Interviewer: A phenylalanine stands on one strand of the site, among other aromatic side chains and several charged ones. The target is the endoribonuclease YbeY from Candidatus Woykebacteria: MNYKVVAYVEPHYPIKKSVLVVAAEATLSAENVKGKVSLVISVIGDRKMRELNKKYLNLDKPTDVLSFAYSLDTGKPKTFVTPPSSYLNLGDILISYPQLLDRAAKEDIMVDDMARILVIHGVLHLLGFDHENPHDAAEMERLEDTIFSKTTS

The starting design is a 63-residue minibinder: NKEEERELEALKLLLMLRIEQIAEQIDEEAGERLIKIFEKMVDSMSIEELKELLSEVLDKYMN

Structure prediction before any mutation:
Amino acid sequence: MNYKVVAYVEPHYPIKKSVLVVAAEATLSAENVKGKVSLVISVIGDRKMRELNKKYLNLDKPTDVLSFAYSLDTGKPKTFVTPPSSYLNLGDILISYPQLLDRAAKEDIMVDDMARILVIHGVLHLLGFDHENPHDAAEMERLEDTIFSKTTS
Amino acid sequence: NKEEERELEALKLLLMLRIEQIAEQIDEEAGERLIKIFEKMVDSMSIEELKELLSEVLDKYMN
Repeated sequence: MNYKVVAYVEPHYPIKKSVLVVAAEATLSAENVKGKVSLVISVIGDRKMRELNKKYLNLDKPTDVLSFAYSLDTGKPKTFVTPPSSYLNLGDILISYPQLLDRAAKEDIMVDDMARILVIHGVLHLLGFDHENPHDAAEMERLEDTIFSKTTS
Repeated sequence: NKEEERELEALKLLLMLRIEQIAEQIDEEAGERLIKIFEKMVDSMSIEELKELLSEVLDKYMN
């Protein structure tokens, strides 16, 4: 098994970890990610999300998903002291359950399906996909839709 | 610079979140000690050290 995806869900939120893990694995597989990679998904509340969003992006508000990418340190040599890791850590995906729930309601989408959508989006960001311009955003959205359809069938 | 300062502080919060999640899965006294150890450690850590530790925490405590 080349992928190590770990999910944490704060105790009060009724999202199954498997929904998150399967969506992340499907995204990695669809992008033909090879080798041993790892990532963590955490489902948290608005207080922690707001704090992270403020510190990381200087935006004092909660958001539905936030990604921290560590693994694409291309051009930076590894330190000589550390033994080789068995897994390359891609980073962390943080999801606010209250924001997820609100967005699912507004878009009339099942909560589990919204969670899948946010995880797919987050993993693509960890892999270096970007949506700053309309062309890249449209391409990323089509890829997300393709991956999503595979997780529900 | 300011971007590095923001990243440093965000990574510290992220690490402490991860440690709290692990602490909930182990013996209460051991979990409290783990949190206290990392609370003292993170203030002196660099961005690269925090990223490496986040990787190691995943490998050692989440397997």

What kind of evidence do we have?

Designer: Every structure and every effect on binding is computed, from a model's judgment of the interface, and none is measured. The starting design has no reliable placement on the target.

Interviewer: The first candidate is E7->S + L14->N, in the binder's first helix.

Designer: Neither original residue has known contacts, and the pair is a predicted loss. The binder remains unplaced, so no contact explains it, though serine and asparagine are both poor helix formers.

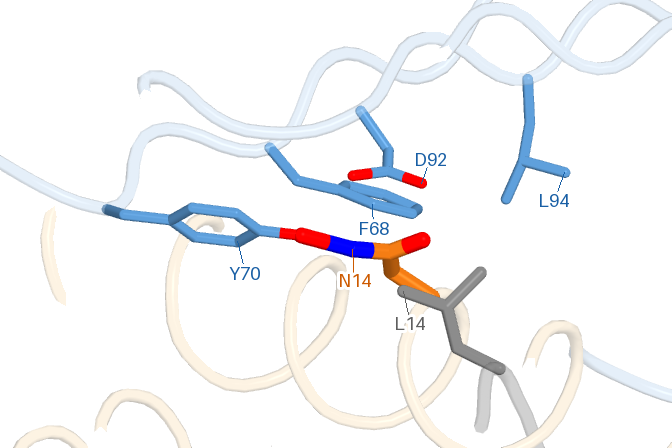
L14->N near target F68, Y70, D92 and L94, with the old side chain gray, the new one orange and target residues blue. Here and below, any dashes link polar atoms that lie close in one sampled model; the discussion ignores those that don't recur across predictions.

Interviewer: What about D59->R + M62->V, in the third helix and the tail?

Designer: Their contacts are also unknown. The prediction is essentially unchanged, and the binder still finds no definite position.

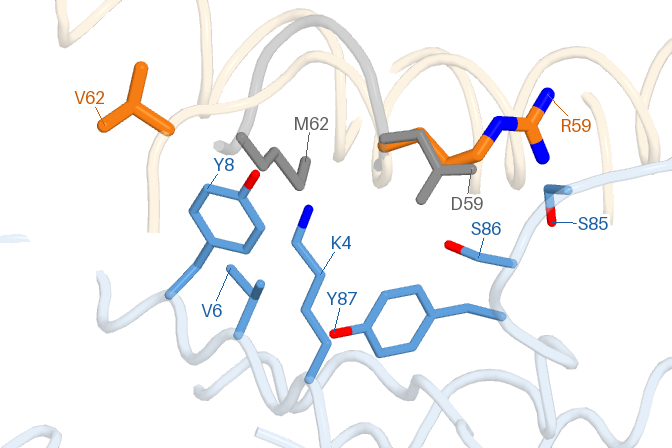
D59->R + M62->V near target K4, V6, Y8 and Y87.

Interviewer: And R6->M + L14->E?

Designer: These first-helix residues have no established partners, and replacing them is predicted to destabilize the complex. No placement emerges. Both losing candidates remove L14, which is suggestive, but neither isolates it.

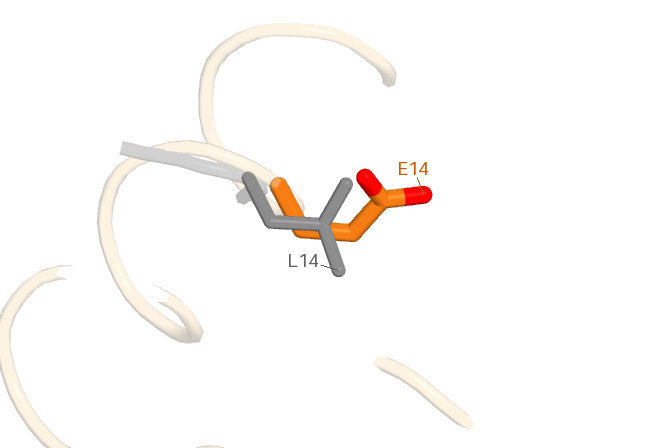
L14->E, with the old binder laid onto the new pose and no target residue close enough to draw.

Interviewer: How does Q21->H + N63->Q fare?

Designer: Neither the first-helix glutamine nor the terminal asparagine has assignable contacts, and the result is a predicted draw. H21 does lie against target Y8, and Q63 grazes target K4, but the starting design stays the current lead.

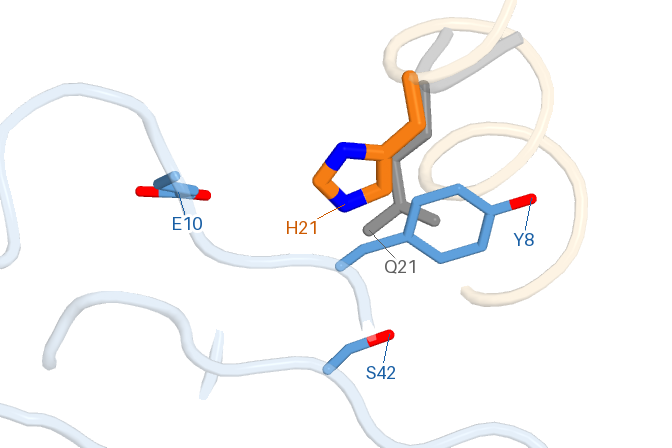
Q21->H near target Y8, E10 and S42.

Interviewer: Next is L17->I + M62->N.

Designer: Again the old residues have no known partners. This is a predicted gain, and it becomes the current lead. The binder now has a defined position, with I17 against target K48 and L52, and N62 against target V6. Isoleucine plausibly suits the leucine and the lysine's hydrocarbon stem, but either mutation could be responsible.

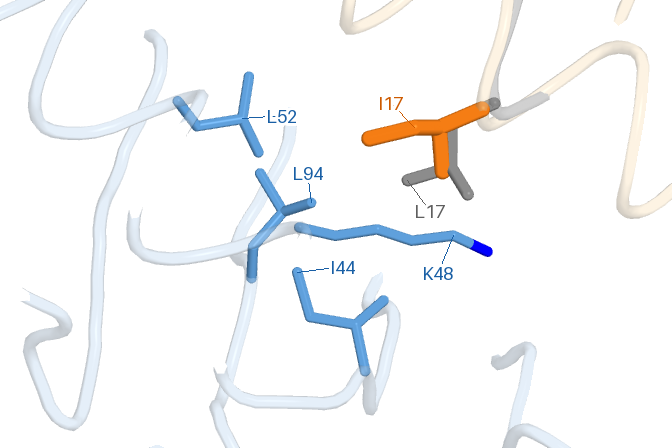
L17->I near target I44, K48, L52 and L94.

Interviewer: From there, what does E9->G + L14->K do?

Designer: Binder E9 only brushes target K55, while L14 nestles against target F68, D92 and L94. The predicted loss is large, and the placement dissolves. Lysine probably brings a charge into a mostly greasy patch, and glycine may loosen the helix as well.

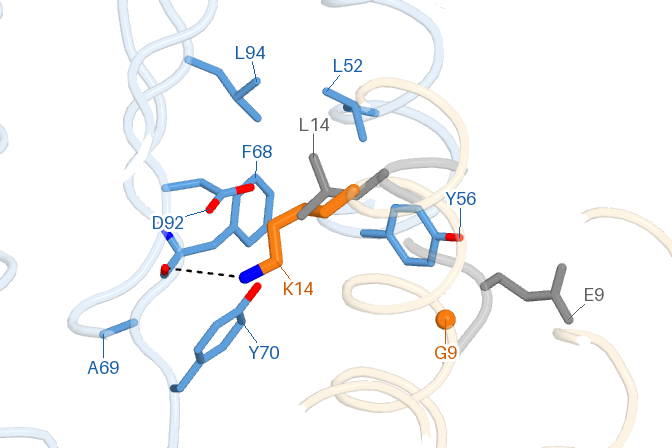
E9->G + L14->K near target L52, Y56, F68, D92 and L94.

Interviewer: And Q21->R alone?

Designer: Binder Q21 rests on target Y8 and hydrogen-bonds to target S42. Arginine is predicted to destabilize the complex, leaving its arrangement uncertain. I infer that the longer, charged side chain cannot reproduce glutamine's fit. Histidine, closer in size, is tolerated, though in the starting design.

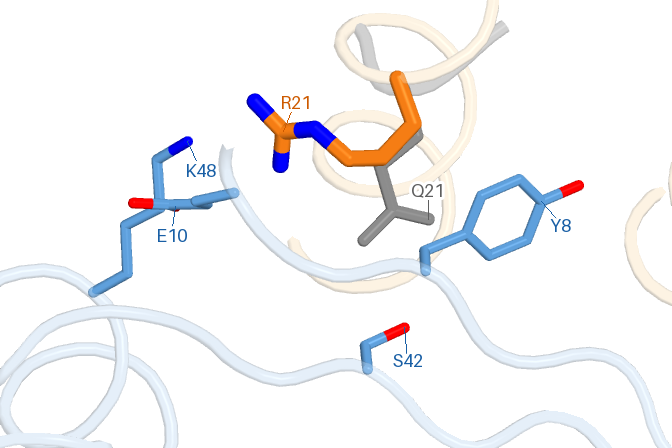
Q21->R near target Y8, E10, S42 and K48.

Interviewer: What happens with A10->M + L14->A?

Designer: Binder A10 tucks against target K55, Y56 and F68, one helical turn from L14 and its patch around F68. A large predicted loss follows, with no dependable placement. Methionine may crowd a tight spot while alanine leaves a hollow next door, so moving the bulk along the helix seems no substitute.

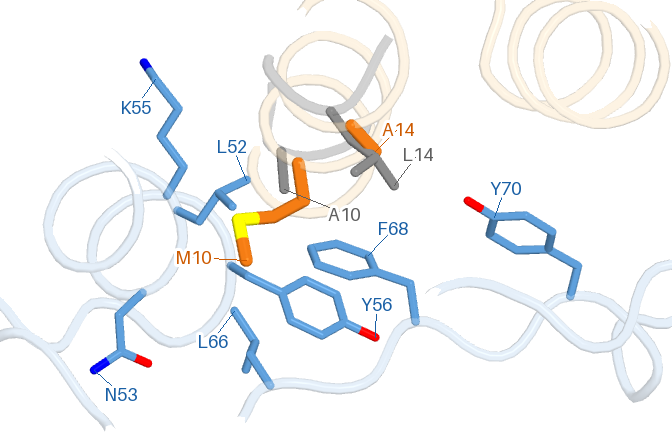
A10->M + L14->A laid onto the earlier design's pose, near target K55, Y56 and F68.

Interviewer: Take M16->Q, also in the first helix.

Designer: M16 has no lasting contact with the target, and the predicted effect is neutral. Glutamine makes none either, which may be why it is tolerated. It is not adopted here.

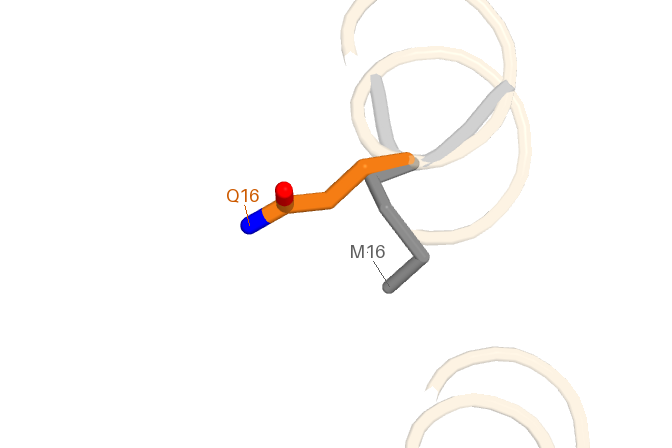
M16->Q, with no target residue close enough to draw.

Interviewer: Suppose it comes with others, as L15->V + M16->Q + D59->E.

Designer: Binder L15 and M16 are off the interface, and D59 skims target K4 and S85. Together they give a predicted gain, and all three enter the current lead. V15 and Q16 stay clear of the target, while E59 lightly touches its K4, S86 and Y87. Glutamate's extra reach toward the lysine could help, but these faint contacts cannot settle the credit.

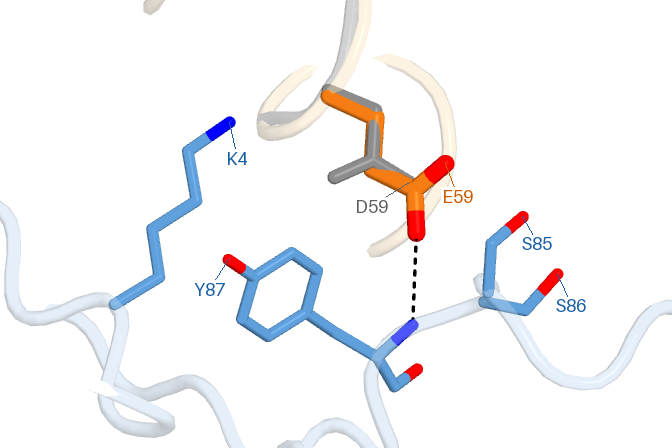
D59->E near target K4, S85, S86 and Y87.

Interviewer: How about Q25->R, late in the first helix?

Designer: Q25 just reaches target Y8. The mutation comes out as a predicted loss. Arginine touches Y8 just as lightly, and binder N62 now meets that ring, but binder L58 loses its hold on target V6 and V40. The cost probably lies in that lost hydrophobic packing, far along the chain from the mutation.

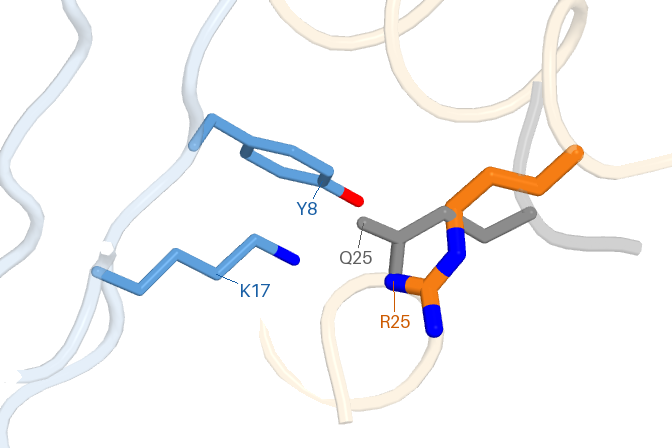
Q25->R near target Y8 and K17.

Interviewer: Now R6->E + L11->V + K51->H.

Designer: Binder R6 lies along target K55 and N58, L11 against F68, and K51, from the third helix, against Y70. The trio is predicted to destabilize the complex severely, and the model can no longer seat the binder. Shorter side chains may pull away from both aromatic rings, but the charge reversal could matter too.

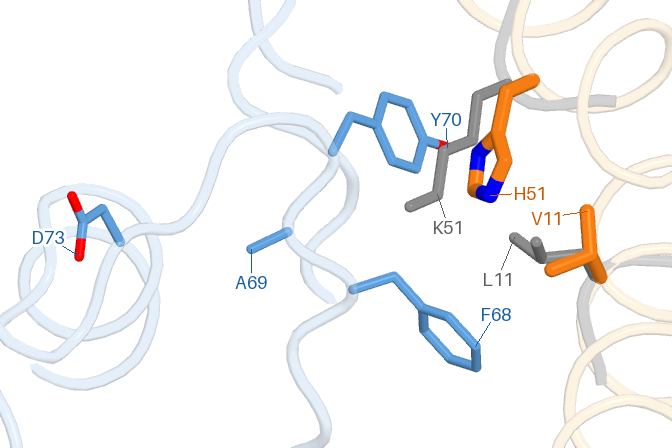
L11->V + K51->H near target F68, A69, Y70 and D73.

Interviewer: What of M41->K + V42->A, in the second helix?

Designer: Neither residue stays in touch with the target. The pair is predicted to stabilize the complex and is carried forward. The replacements make no steady contact either, so the interface offers no explanation. Lysine and alanine both favor helices, which might help the binder's own fold.

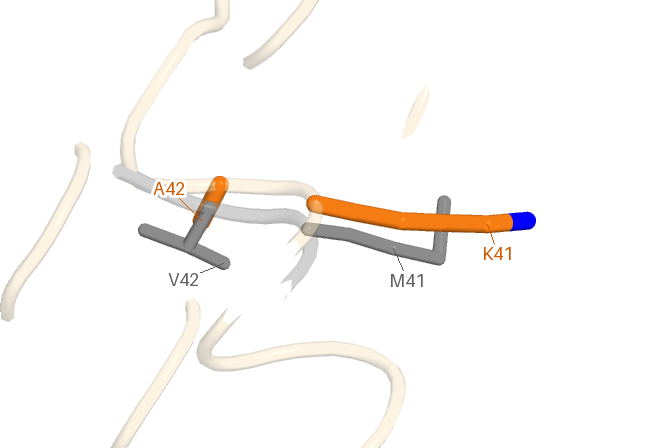
M41->K + V42->A, with no target residue close enough to draw.

Interviewer: And N1->S + L8->A?

Designer: The binder's first residue and L8, in the first helix, both lack stable target contacts. There is no appreciable predicted change. Serine and alanine also stay out of the interface, and the current lead stands.

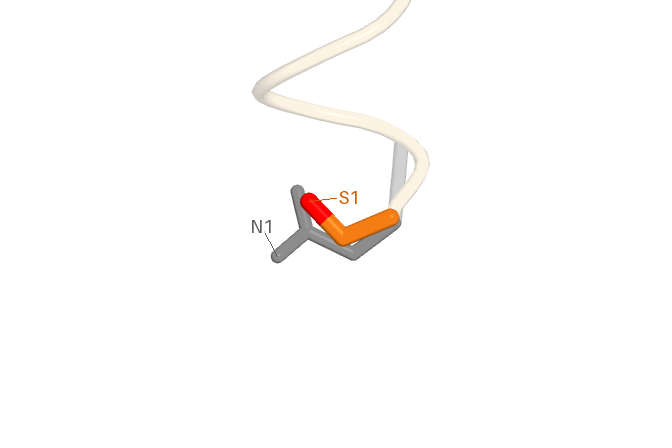
N1->S, with no target residue close enough to draw.

Interviewer: Consider L14->V + R18->A + L54->A.

Designer: L14 covers target F68, D92 and L94. Binder R18 lies across target Y8 and V40 and forms a salt bridge with D92, while L54 leans on target Y70. The outcome is a heavy predicted loss, with no trustworthy placement. Trimming all three presumably removes packing and a charge pair at once, so their shares are unknown.

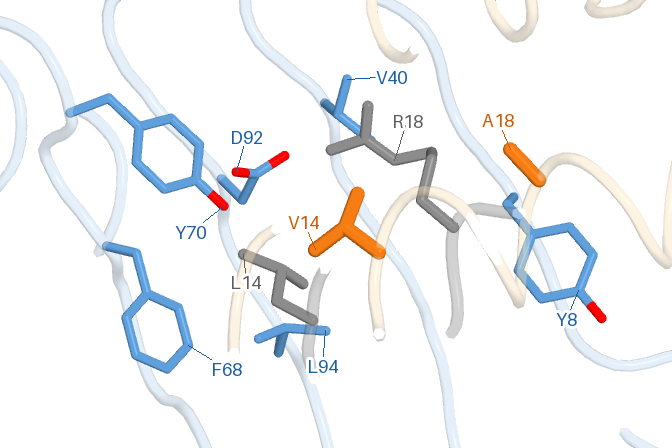
L14->V + R18->A near target Y8, V40, F68, D92 and L94.

Interviewer: What does A10->Y + R18->L give?

Designer: A10 sits close against target K55, Y56 and F68, and R18 supplies the bridge to D92. This pair is predicted to destabilize the complex sharply, and the binder loses its defined position. Tyrosine is probably too large, and leucine offers hydrocarbon but no charge for the aspartate. Neither mutation is seen alone.

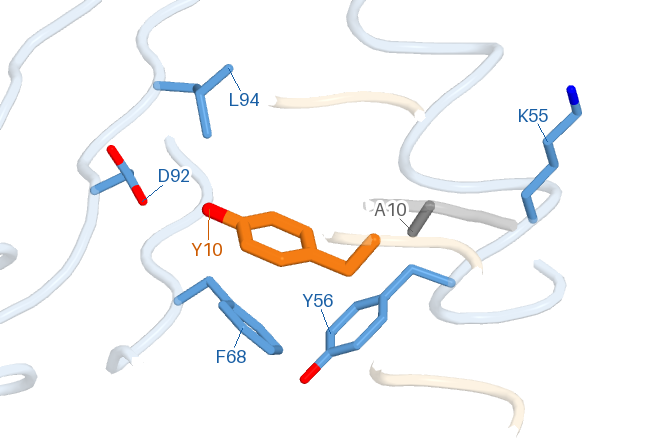
A10->Y near target K55, Y56, F68, D92 and L94.

Interviewer: Then there is I19->M + E28->K.

Designer: These sit in the first and second helices, without steady target partners. A predicted gain results, and both join the current lead. M19 and K28 remain off the interface, so contacts do not account for it. An effect on the binder's helices or overall charge is possible.

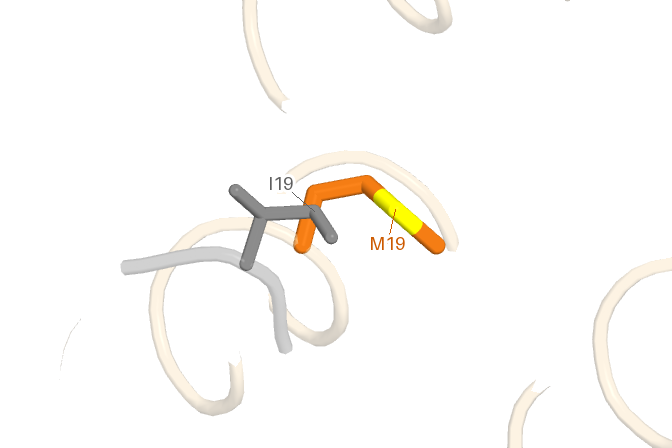
I19->M, with no target residue close enough to draw.

Interviewer: What does L8->A do by itself?

Designer: L8 still has no regular contact with the target. Here the mutation is predicted to stabilize the complex, and it is kept. Alanine makes no contact itself, but binder Q25 gains a hydrogen bond to the backbone of target V9 and I26 meets target Y8, while R6 slips off target K55. That suggests the helix settles a little differently. The earlier neutral result includes N1->S and predates I19->M + E28->K, so context may matter.

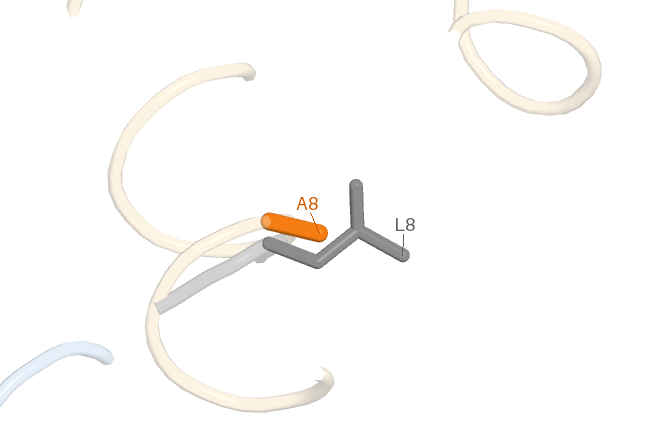
L8->A, with no target residue close enough to draw.

Interviewer: And L13->N + Q21->M?

Designer: Binder L13 fits against target E51, L52 and K55, and Q21 has its contact with Y8 and hydrogen bond to S42. The predicted loss is large, and no reliable arrangement survives. The pair likely mismatches both spots, putting a polar group where leucine packs and methionine where an amide hydrogen-bonds.

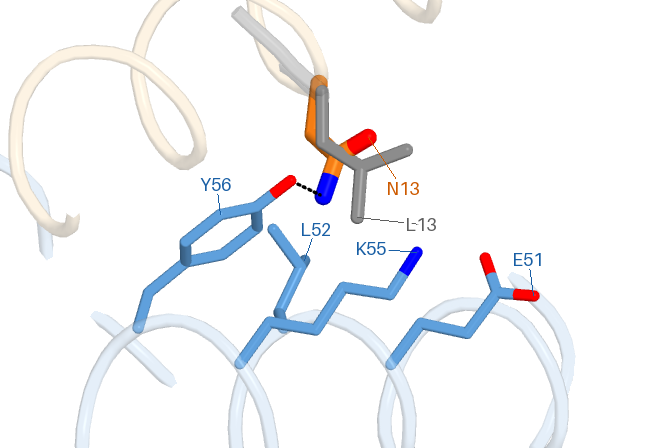
L13->N near target E51, L52, K55 and Y56.

Interviewer: Which design comes out best overall?

Designer: The one carrying L8->A + L15->V + M16->Q + L17->I + I19->M + E28->K + M41->K + V42->A + D59->E + M62->N. It shows a large predicted gain over the start, with a confidently modelled interface. Its sequence is: NKEEEREAEALKLLVQIRMEQIAEQIDKEAGERLIKIFEKKADSMSIEELKELLSEVLEKYNN

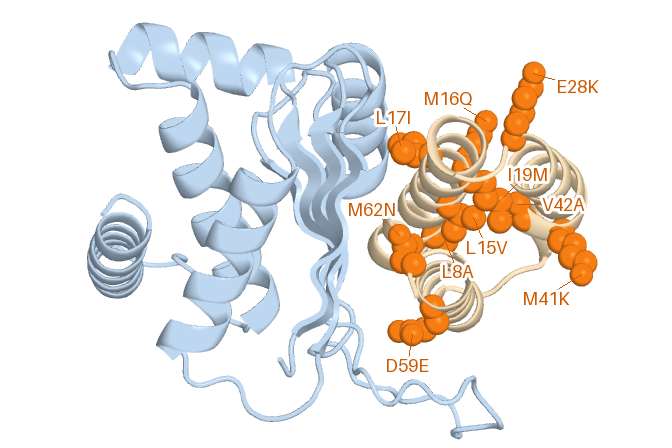
The whole final complex, with the target pale blue, the binder pale orange and side chains that differ from the start as orange spheres.

Interviewer: So what does this target want from a binder?

Designer: The predictions favor a first helix with a hydrophobic face: small A10 against target K55, Y56 and F68, leucines at 11 and 14 around F68, and L13 and I17 against L52. Polar partners follow along that helix, with R18 pairing with target D92, E20 with K48, Q21 with S42 and Q25 with the backbone of V9.

The third helix and tail add a second grip. Binder K51 and L54 lie on target Y70, with K51 also bridging to D73, and S55 hydrogen-bonds to N89. L58 covers target V6 and V40, E59 pairs with K4, and N62 hydrogen-bonds to K4 and Y8.

The predictions disfavor arginine at binder positions 21 and 25. They also argue against enlarging A10, shrinking L14, making L13 or L14 polar, or removing R18's charge, although that evidence comes from combined mutations. Positions off the interface are worth varying, since several predicted gains arise there.